# Nanobody variants against the THUMP domain of methyltransferase K/L

The target was the THUMP domain of ribosomal RNA large subunit methyltransferase K/L from Pasteurella multocida.

Target sequence: TQYRVLLWTRLASRILLPIVTCKVYSDLDLYSAVVGQNWLDYFDEKAHFMVDFNGTNREIRHTQFGAMRVKDGIVDYFERVGKPRPNVDKSQPDIRIHAYLNREELVISLDL

Starting nanobody, numbered sequentially along the chain: EVKLVESGGGLVQPGGSLRLSCAASGFIFRYYLMAWYRQTPGKQRDLVADIINGDSPIYGDSVKGRFTISRDNTKNTVYLQMNSLKPEDTAVYYCTARPLLPRRRDERRRSWGQGTQVTVSS

Computed backbone of the complex, before any changes:
């Protein structure tokens, strides 16, 4: 509802732990920044996670596409380290990942 | 069309060093995850190290602190510097490549070089 949207906006701006900051000029830049991050510092493969992706630019034109690439990068990181893939779960996630793209500047954060 | 050519293998005494090289062609190098795997007889291939565009490399537990992976994007070459070699490092070492962003599921398969033998023995 409208009330929940307003609440999320205020909480998201104040309760985020930034973990990735990079410039994004392509979907490869986005994916590479994510798959190169040490996600095991924050959660293991048993956690359920979701991704909220906000913002677009000339190269990342749709938030759903941005969210998919962040999910791909996280899941592929676990494959790199020899772990099972963590489950994506929008309804009851253990971990919420917030990505914000403004022009070429991308910040990916844990939503505490 | 992916071609991976390993070199630098050989016989070395315990405590010695070797540097493996892998020359890559047939693909756009920076779009690929590059890795070294090794296989001893009767065992599965194990990840030794991987690397993307000079970001944080990942190492297998048994080689951390002794091996260093690197890549030179201008020469389309990946390297494995192996120091403090032990007899248990004896294996065939394979250079591998896979696309970071495959367009199709079958494009996620790793390409494998022919392998180079490393033998650590006194």

All structures and binding changes were computed, not measured, and reflect how a model judged each variant's predicted interface.

(1) D to N at position 55, I to L at 58 and P to Y at 99 left computed binding about the same. Binder L58 lay against target R80 and V81, as the isoleucine had, while N55 reached target G36 and Y99 reached target L28. Losses elsewhere, including the contact between binder L33 and target R80, may have offset these gains. The starting design remained the incumbent.

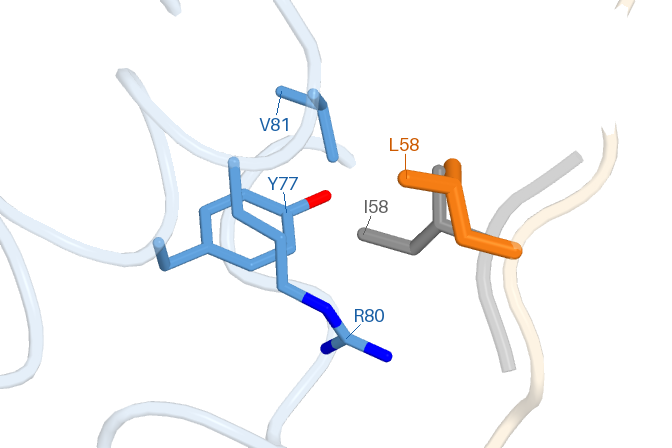
I to L at position 58, with the old side chain gray, the new one orange, and target Y77, R80 and V81 blue. These views use one predicted model apiece and draw its polar contacts as dashes; the text counts only contacts that most of the models share.

(2) L to A at position 33, P to T at 57, I to Y at 58 and L to A at 100 were predicted to impair binding. In the incumbent, binder L33 and I58 rested against target R80, and binder L100 against target L28 and Y31. The variant could not be placed reliably. Lost nonpolar surface was a possible cause, but no single edit could be blamed.

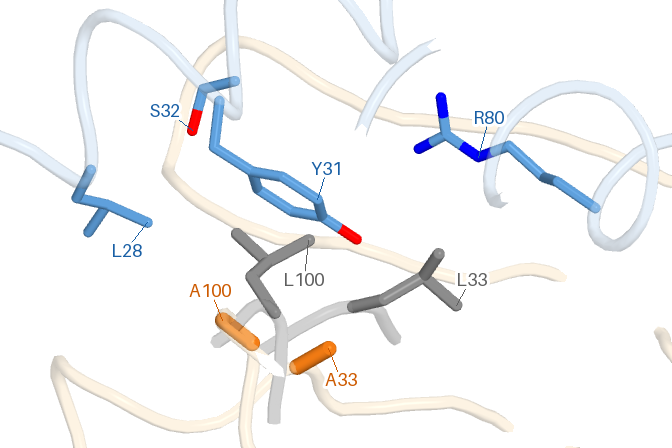
L to A at positions 100 and 33, with target L28, Y31, S32 and R80.

(3) With I to T at position 28, N to T at 53 and D to N at 55, the variant ranked about level with the incumbent and was not kept. Binder positions 28 and 53 had no consistent partner before or after. Binder N55 again met target G36, while the backbone hydrogen bond between binder S56 and target R80 disappeared.

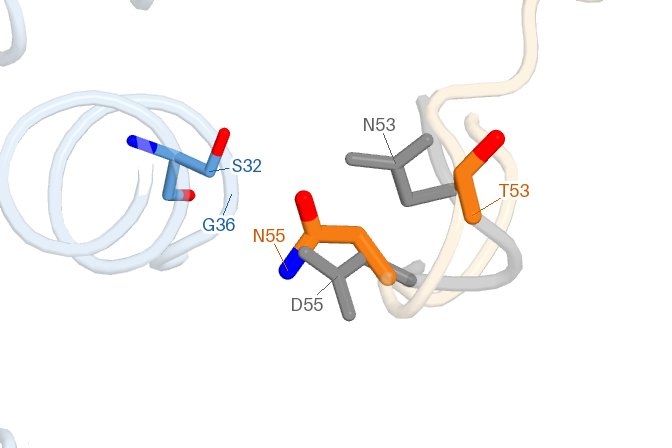
D to N at position 55 and N to T at 53, with target S32 and G36.

(4) Y to L at position 31, G to P at 54, I to Y at 58 and R to K at 98 raised computed binding slightly, making this variant the incumbent. The pose shifted. Where binder R98 had only grazed the target, K98 formed salt bridges with target D76 and E79. Binder Y58 kept the contact with target R80, L31 gave up the tyrosine's contact with target L28, and P54 had no steady partner. Pairing lysine with an acidic helix face plausibly helped, though that edit was not isolated.

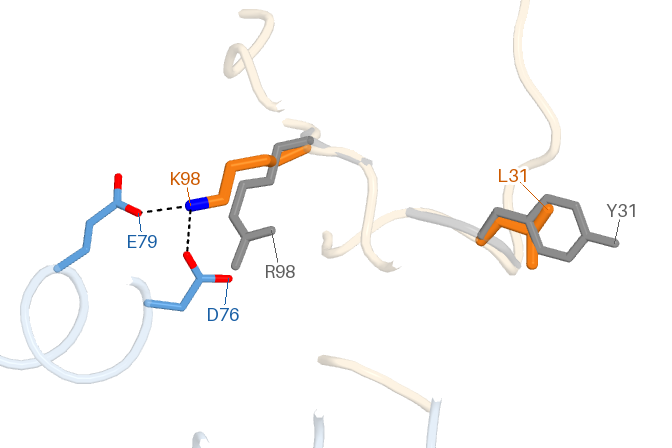
R to K at position 98 and Y to L at 31, with target D76 and E79 and the old binder overlaid on the new pose.

(5) D to Q at position 50, N to Q at 53, Y to D at 58 and L to V at 100 were expected to reduce affinity sharply. No dependable pose emerged. Target R80 had been held by a salt bridge from binder D50 and by the side chain of Y58. Neutralizing the acid and removing the aromatic ring may have undone that arrangement. The valine also replaced a leucine that had touched target L28 and Y31.

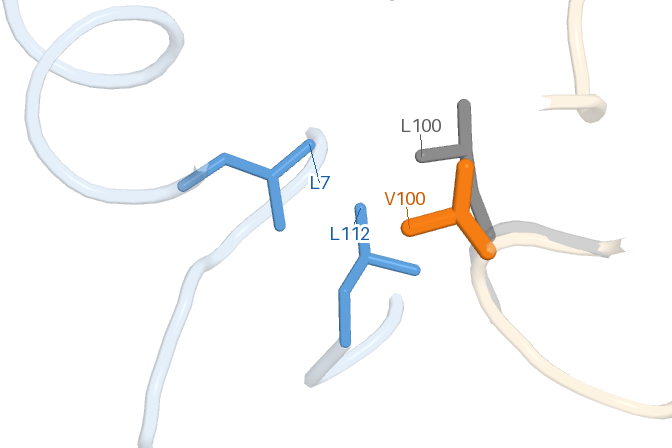
L to V at position 100, with target L7 and L112 and the old binder overlaid on the new pose.

(6) L to A at position 100, alone, was predicted to improve binding greatly and was carried forward. The leucine had touched target L28 and Y31, whereas alanine kept only Y31, and binder R108 gained a hydrogen bond to the backbone of target D72. The smaller side chain probably let CDR3 settle more comfortably against the helices. The same edit had appeared in variant 2, so its benefit either depended on the background or was masked there.

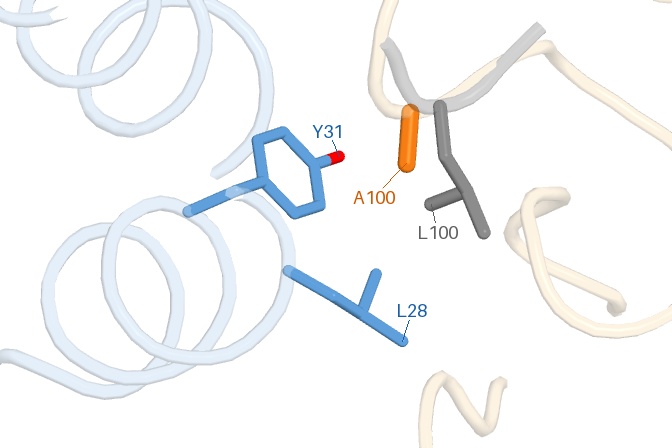
L to A at position 100, with target L28 and Y31.

(7) The variant with D to E at position 50, L to N at 101 and P to Y at 102 ranked far worse. Its placement was uncertain, but each edit had altered an interface residue. Binder D50 had paired with target R80, L101 had nestled against target D27, L28 and R69, and the P102 backbone had hydrogen-bonded to target R69. A longer acid, lost hydrophobicity or a changed loop shape could each have contributed.

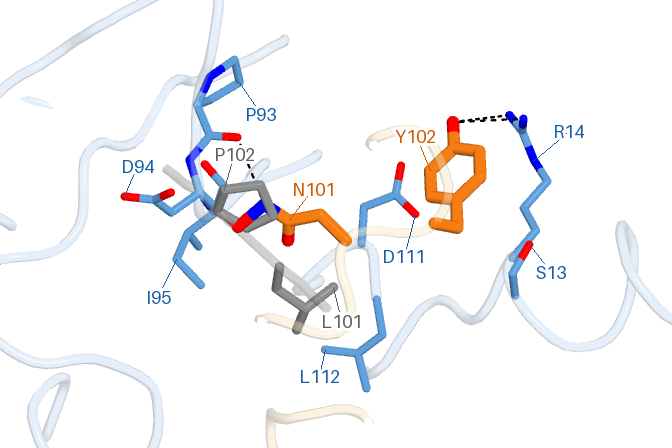
L to N at position 101 and P to Y at 102, with target S13, R14, D94 and D111 and the old binder overlaid on the new pose.

(8) Computed binding went down with L to Y at position 31, Y to I at 58, K to R at 98 and A to L at 100. These edits restored the starting sequence except for binder P54, and the pose differed from the incumbent's. Binder Y31 hydrogen-bonded to target S26, and L100 touched target Y31 and S32, but R98 lost the lysine's salt bridges to target D76 and E79. This fitted a preference for K98 and A100 in the binder.

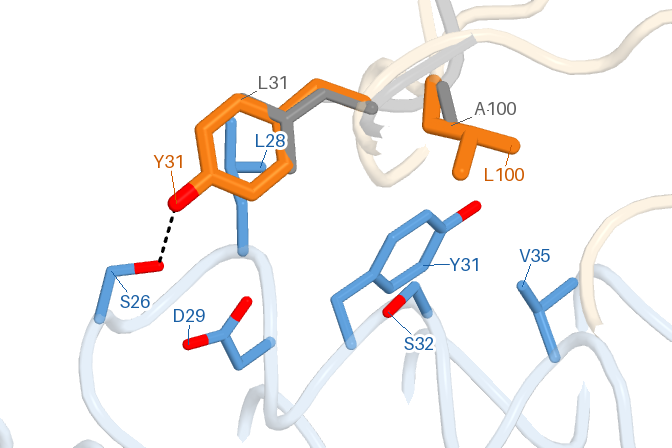
A to L at position 100 and L to Y at 31, with target S26, L28, Y31 and S32 and the old binder overlaid on the new pose.

(9) Y to W at position 58, L to D at 101 and R to N at 108 gave a variant predicted to bind far worse. It had no trustworthy pose. Asparagine could not reproduce the salt bridges from binder R108 to target D72 and D76, and aspartate put a negative charge where binder L101 had adjoined target D27. Either seemed costly, and the effect of tryptophan could not be separated.

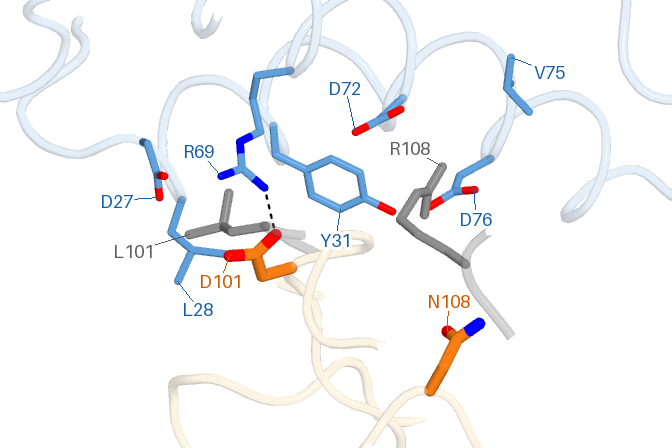
L to D at position 101 and R to N at 108, with target D27, L28, R69, D72 and D76.

(10) D to E at position 50, I to Y at 52 and K to E at 98 sent computed binding down steeply. The new contacts could not be read with confidence. Reversing the charge at binder position 98 would likely repel target D76 and E79, and tyrosine may have crowded the site where binder I52 met target L28, Y31 and S32. Glutamate at binder position 50 again accompanied a large loss without being isolated.

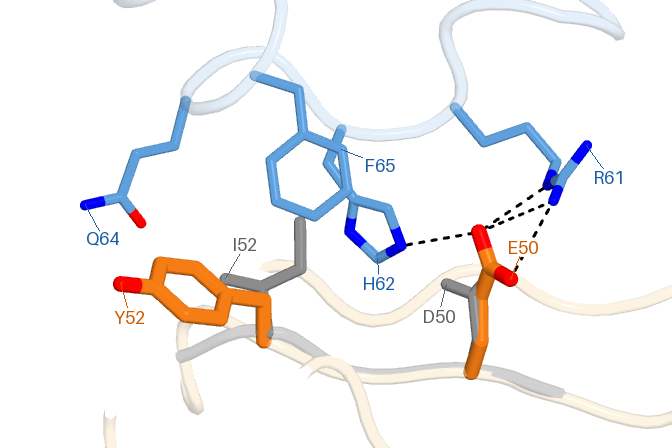
I to Y at position 52 and D to E at 50, with target R61, H62, Q64 and F65 and the old binder overlaid on the new pose.

(11) R to L at position 30, Y to Q at 58, L to Q at 101 and R to K at 110 were predicted to impair binding severely. The pose was again unresolved. Lysine preserved the charge with which binder R110 had engaged target E79, and binder R30 had been peripheral. Suspicion therefore fell on the glutamines, which replaced the ring against target R80 and the leucine against target D27, L28 and R69.

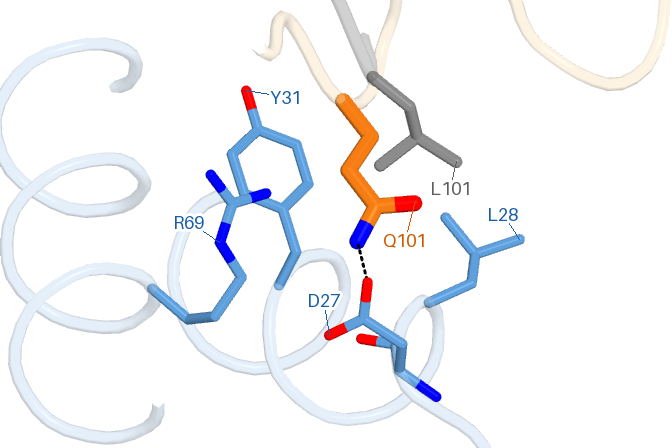
L to Q at position 101, with target D27, L28, Y31 and R69 and the old binder overlaid on the new pose.

(12) I to V at position 52, A to F at 100, L to Y at 101 and R to Y at 108 ranked far worse. Binder F100 spread across target L28, Y31 and R69, and Y101 hydrogen-bonded to target D27. However, the shorter V52 hardly reached the target, Y108 replaced the arginine's salt bridges with neutral contacts to target D76, and binder P102 lost its backbone bond to target R69. Added aromatic bulk apparently could not compensate.

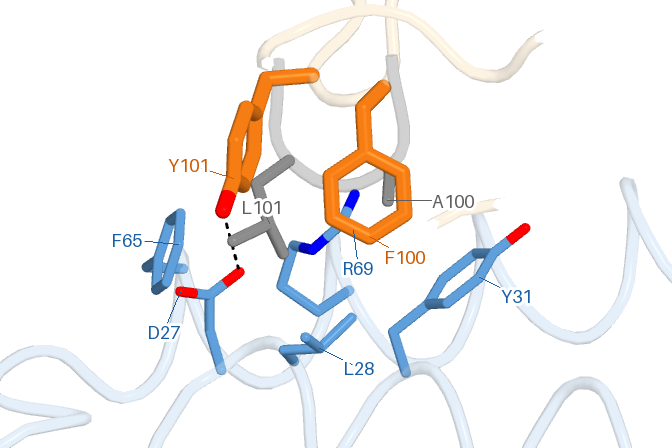
L to Y at position 101 and A to F at 100, with target D27, L28, Y31, F65 and R69.

(13) N to T at position 53, S to N at 56 and P to T at 57 were expected to enhance affinity slightly, and this variant became the incumbent. Binder S56 had lacked a stable partner, whereas N56 hydrogen-bonded to target R80 and the backbone of target S32. The threonines only brushed the surface. The longer amide, able to donate and accept hydrogen bonds, was a plausible contributor but was not tested alone.

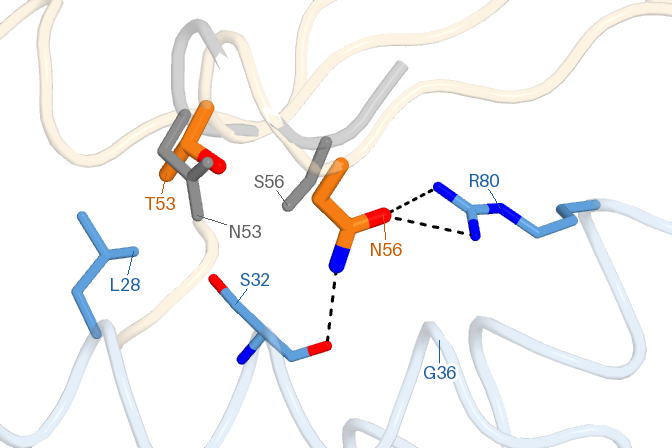
S to N at position 56 and N to T at 53, with target L28, S32, G36 and R80.

(14) I to T at position 28, R to N at 104, D to G at 106 and R to E at 109 made little difference to computed binding, and the incumbent stayed. None of the replaced residues had engaged the target steadily, which may explain why their charges mattered so little. Binder N104 skimmed target M68, and binder R105 came to rest against target K71.

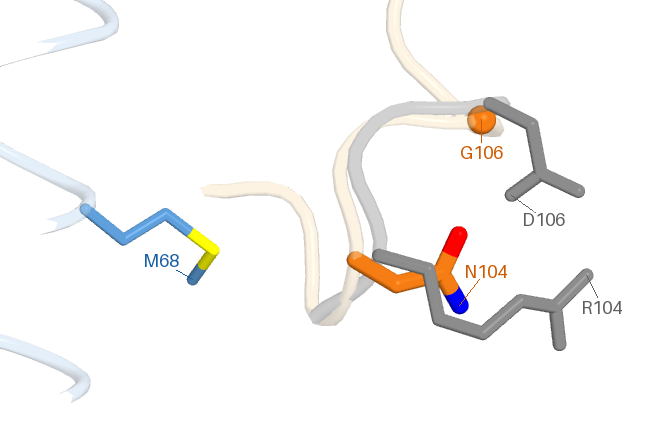
R to N at position 104 and D to G at 106, with target M68.

(15) Predicted affinity was essentially unchanged by I to T at position 28, P to N at 99 and R to N at 104, which were not kept. These positions made no lasting target contact in either form. Binder R108 lost its salt bridge to target D76, and binder L101 its contact with target L28. The contacts did not explain why those losses were tolerated.

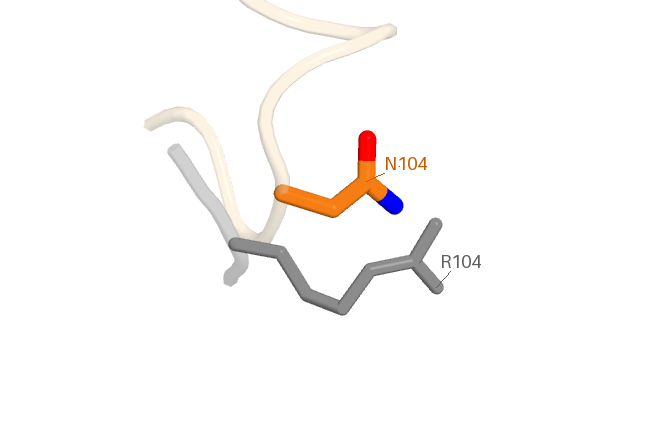
R to N at position 104, with no target residue close enough to draw.

(16) With L to D at position 31, Y to F at 58, A to L at 100 and R to P at 105, the variant was predicted to bind worse. Binder F58 still met target R80, L100 met target Y31, P105 reached target M68, and D31 found no steady partner. Binder I52, however, lost target S32 and V35. The return of leucine at position 100 was the likeliest cause, given variant 6.

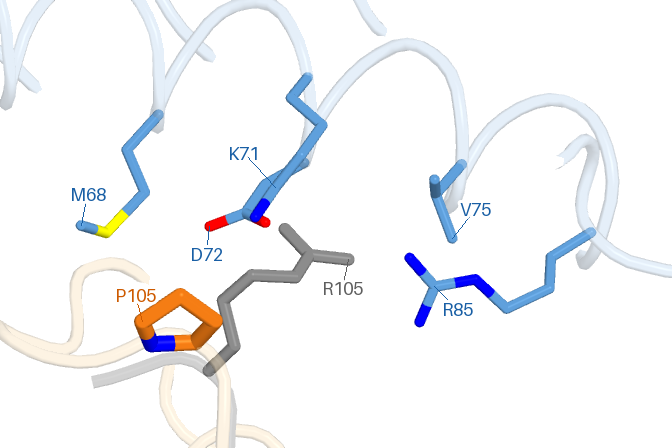
R to P at position 105, with target M68, K71, D72, V75 and R85.

The best design overall was variant 13, which was predicted to bind far better than the start and had a confidently modelled interface. It carried the edits of variants 4, 6 and 13, giving binder L31, T53, P54, N56, T57, Y58, K98 and A100.

Final sequence: EVKLVESGGGLVQPGGSLRLSCAASGFIFRLYLMAWYRQTPGKQRDLVADIITPDNTYYGDSVKGRFTISRDNTKNTVYLQMNSLKPEDTAVYYCTAKPALPRRRDERRRSWGQGTQVTVSS

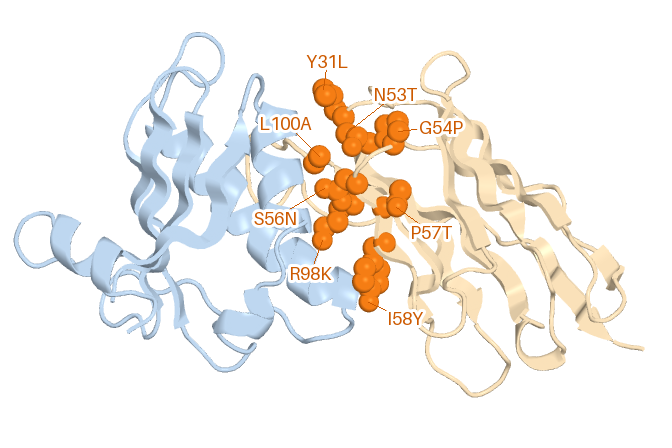
The whole final complex, with the target pale blue, the binder pale orange and side chains that differ from the start as orange spheres.

The predictions favored a binder that met the target's acidic D72, D76 and E79 with positive side chains, here K98, R108 and R110. They favored a small residue at binder position 100 against target Y31, the only preference isolated by a single edit. Next to it, binder L101 supplied a nonpolar surface for target D27, L28 and R69, and the P102 backbone bonded to target R69. Target R80 was best accommodated by acidic D50, polar N56, aromatic Y58 and aliphatic L47 from the binder, while binder I52 covered target Y31, S32 and V35.

The predictions disfavored larger residues at binder position 100. Less certainly, because the edits came in groups, they also disfavored polar or charged residues at 101, loss of positive charge at 98 or 108, and replacement of D50 or I52. Binder positions 28, 55, 99, 104, 106 and 109 tolerated the edits tried but offered no predicted gain.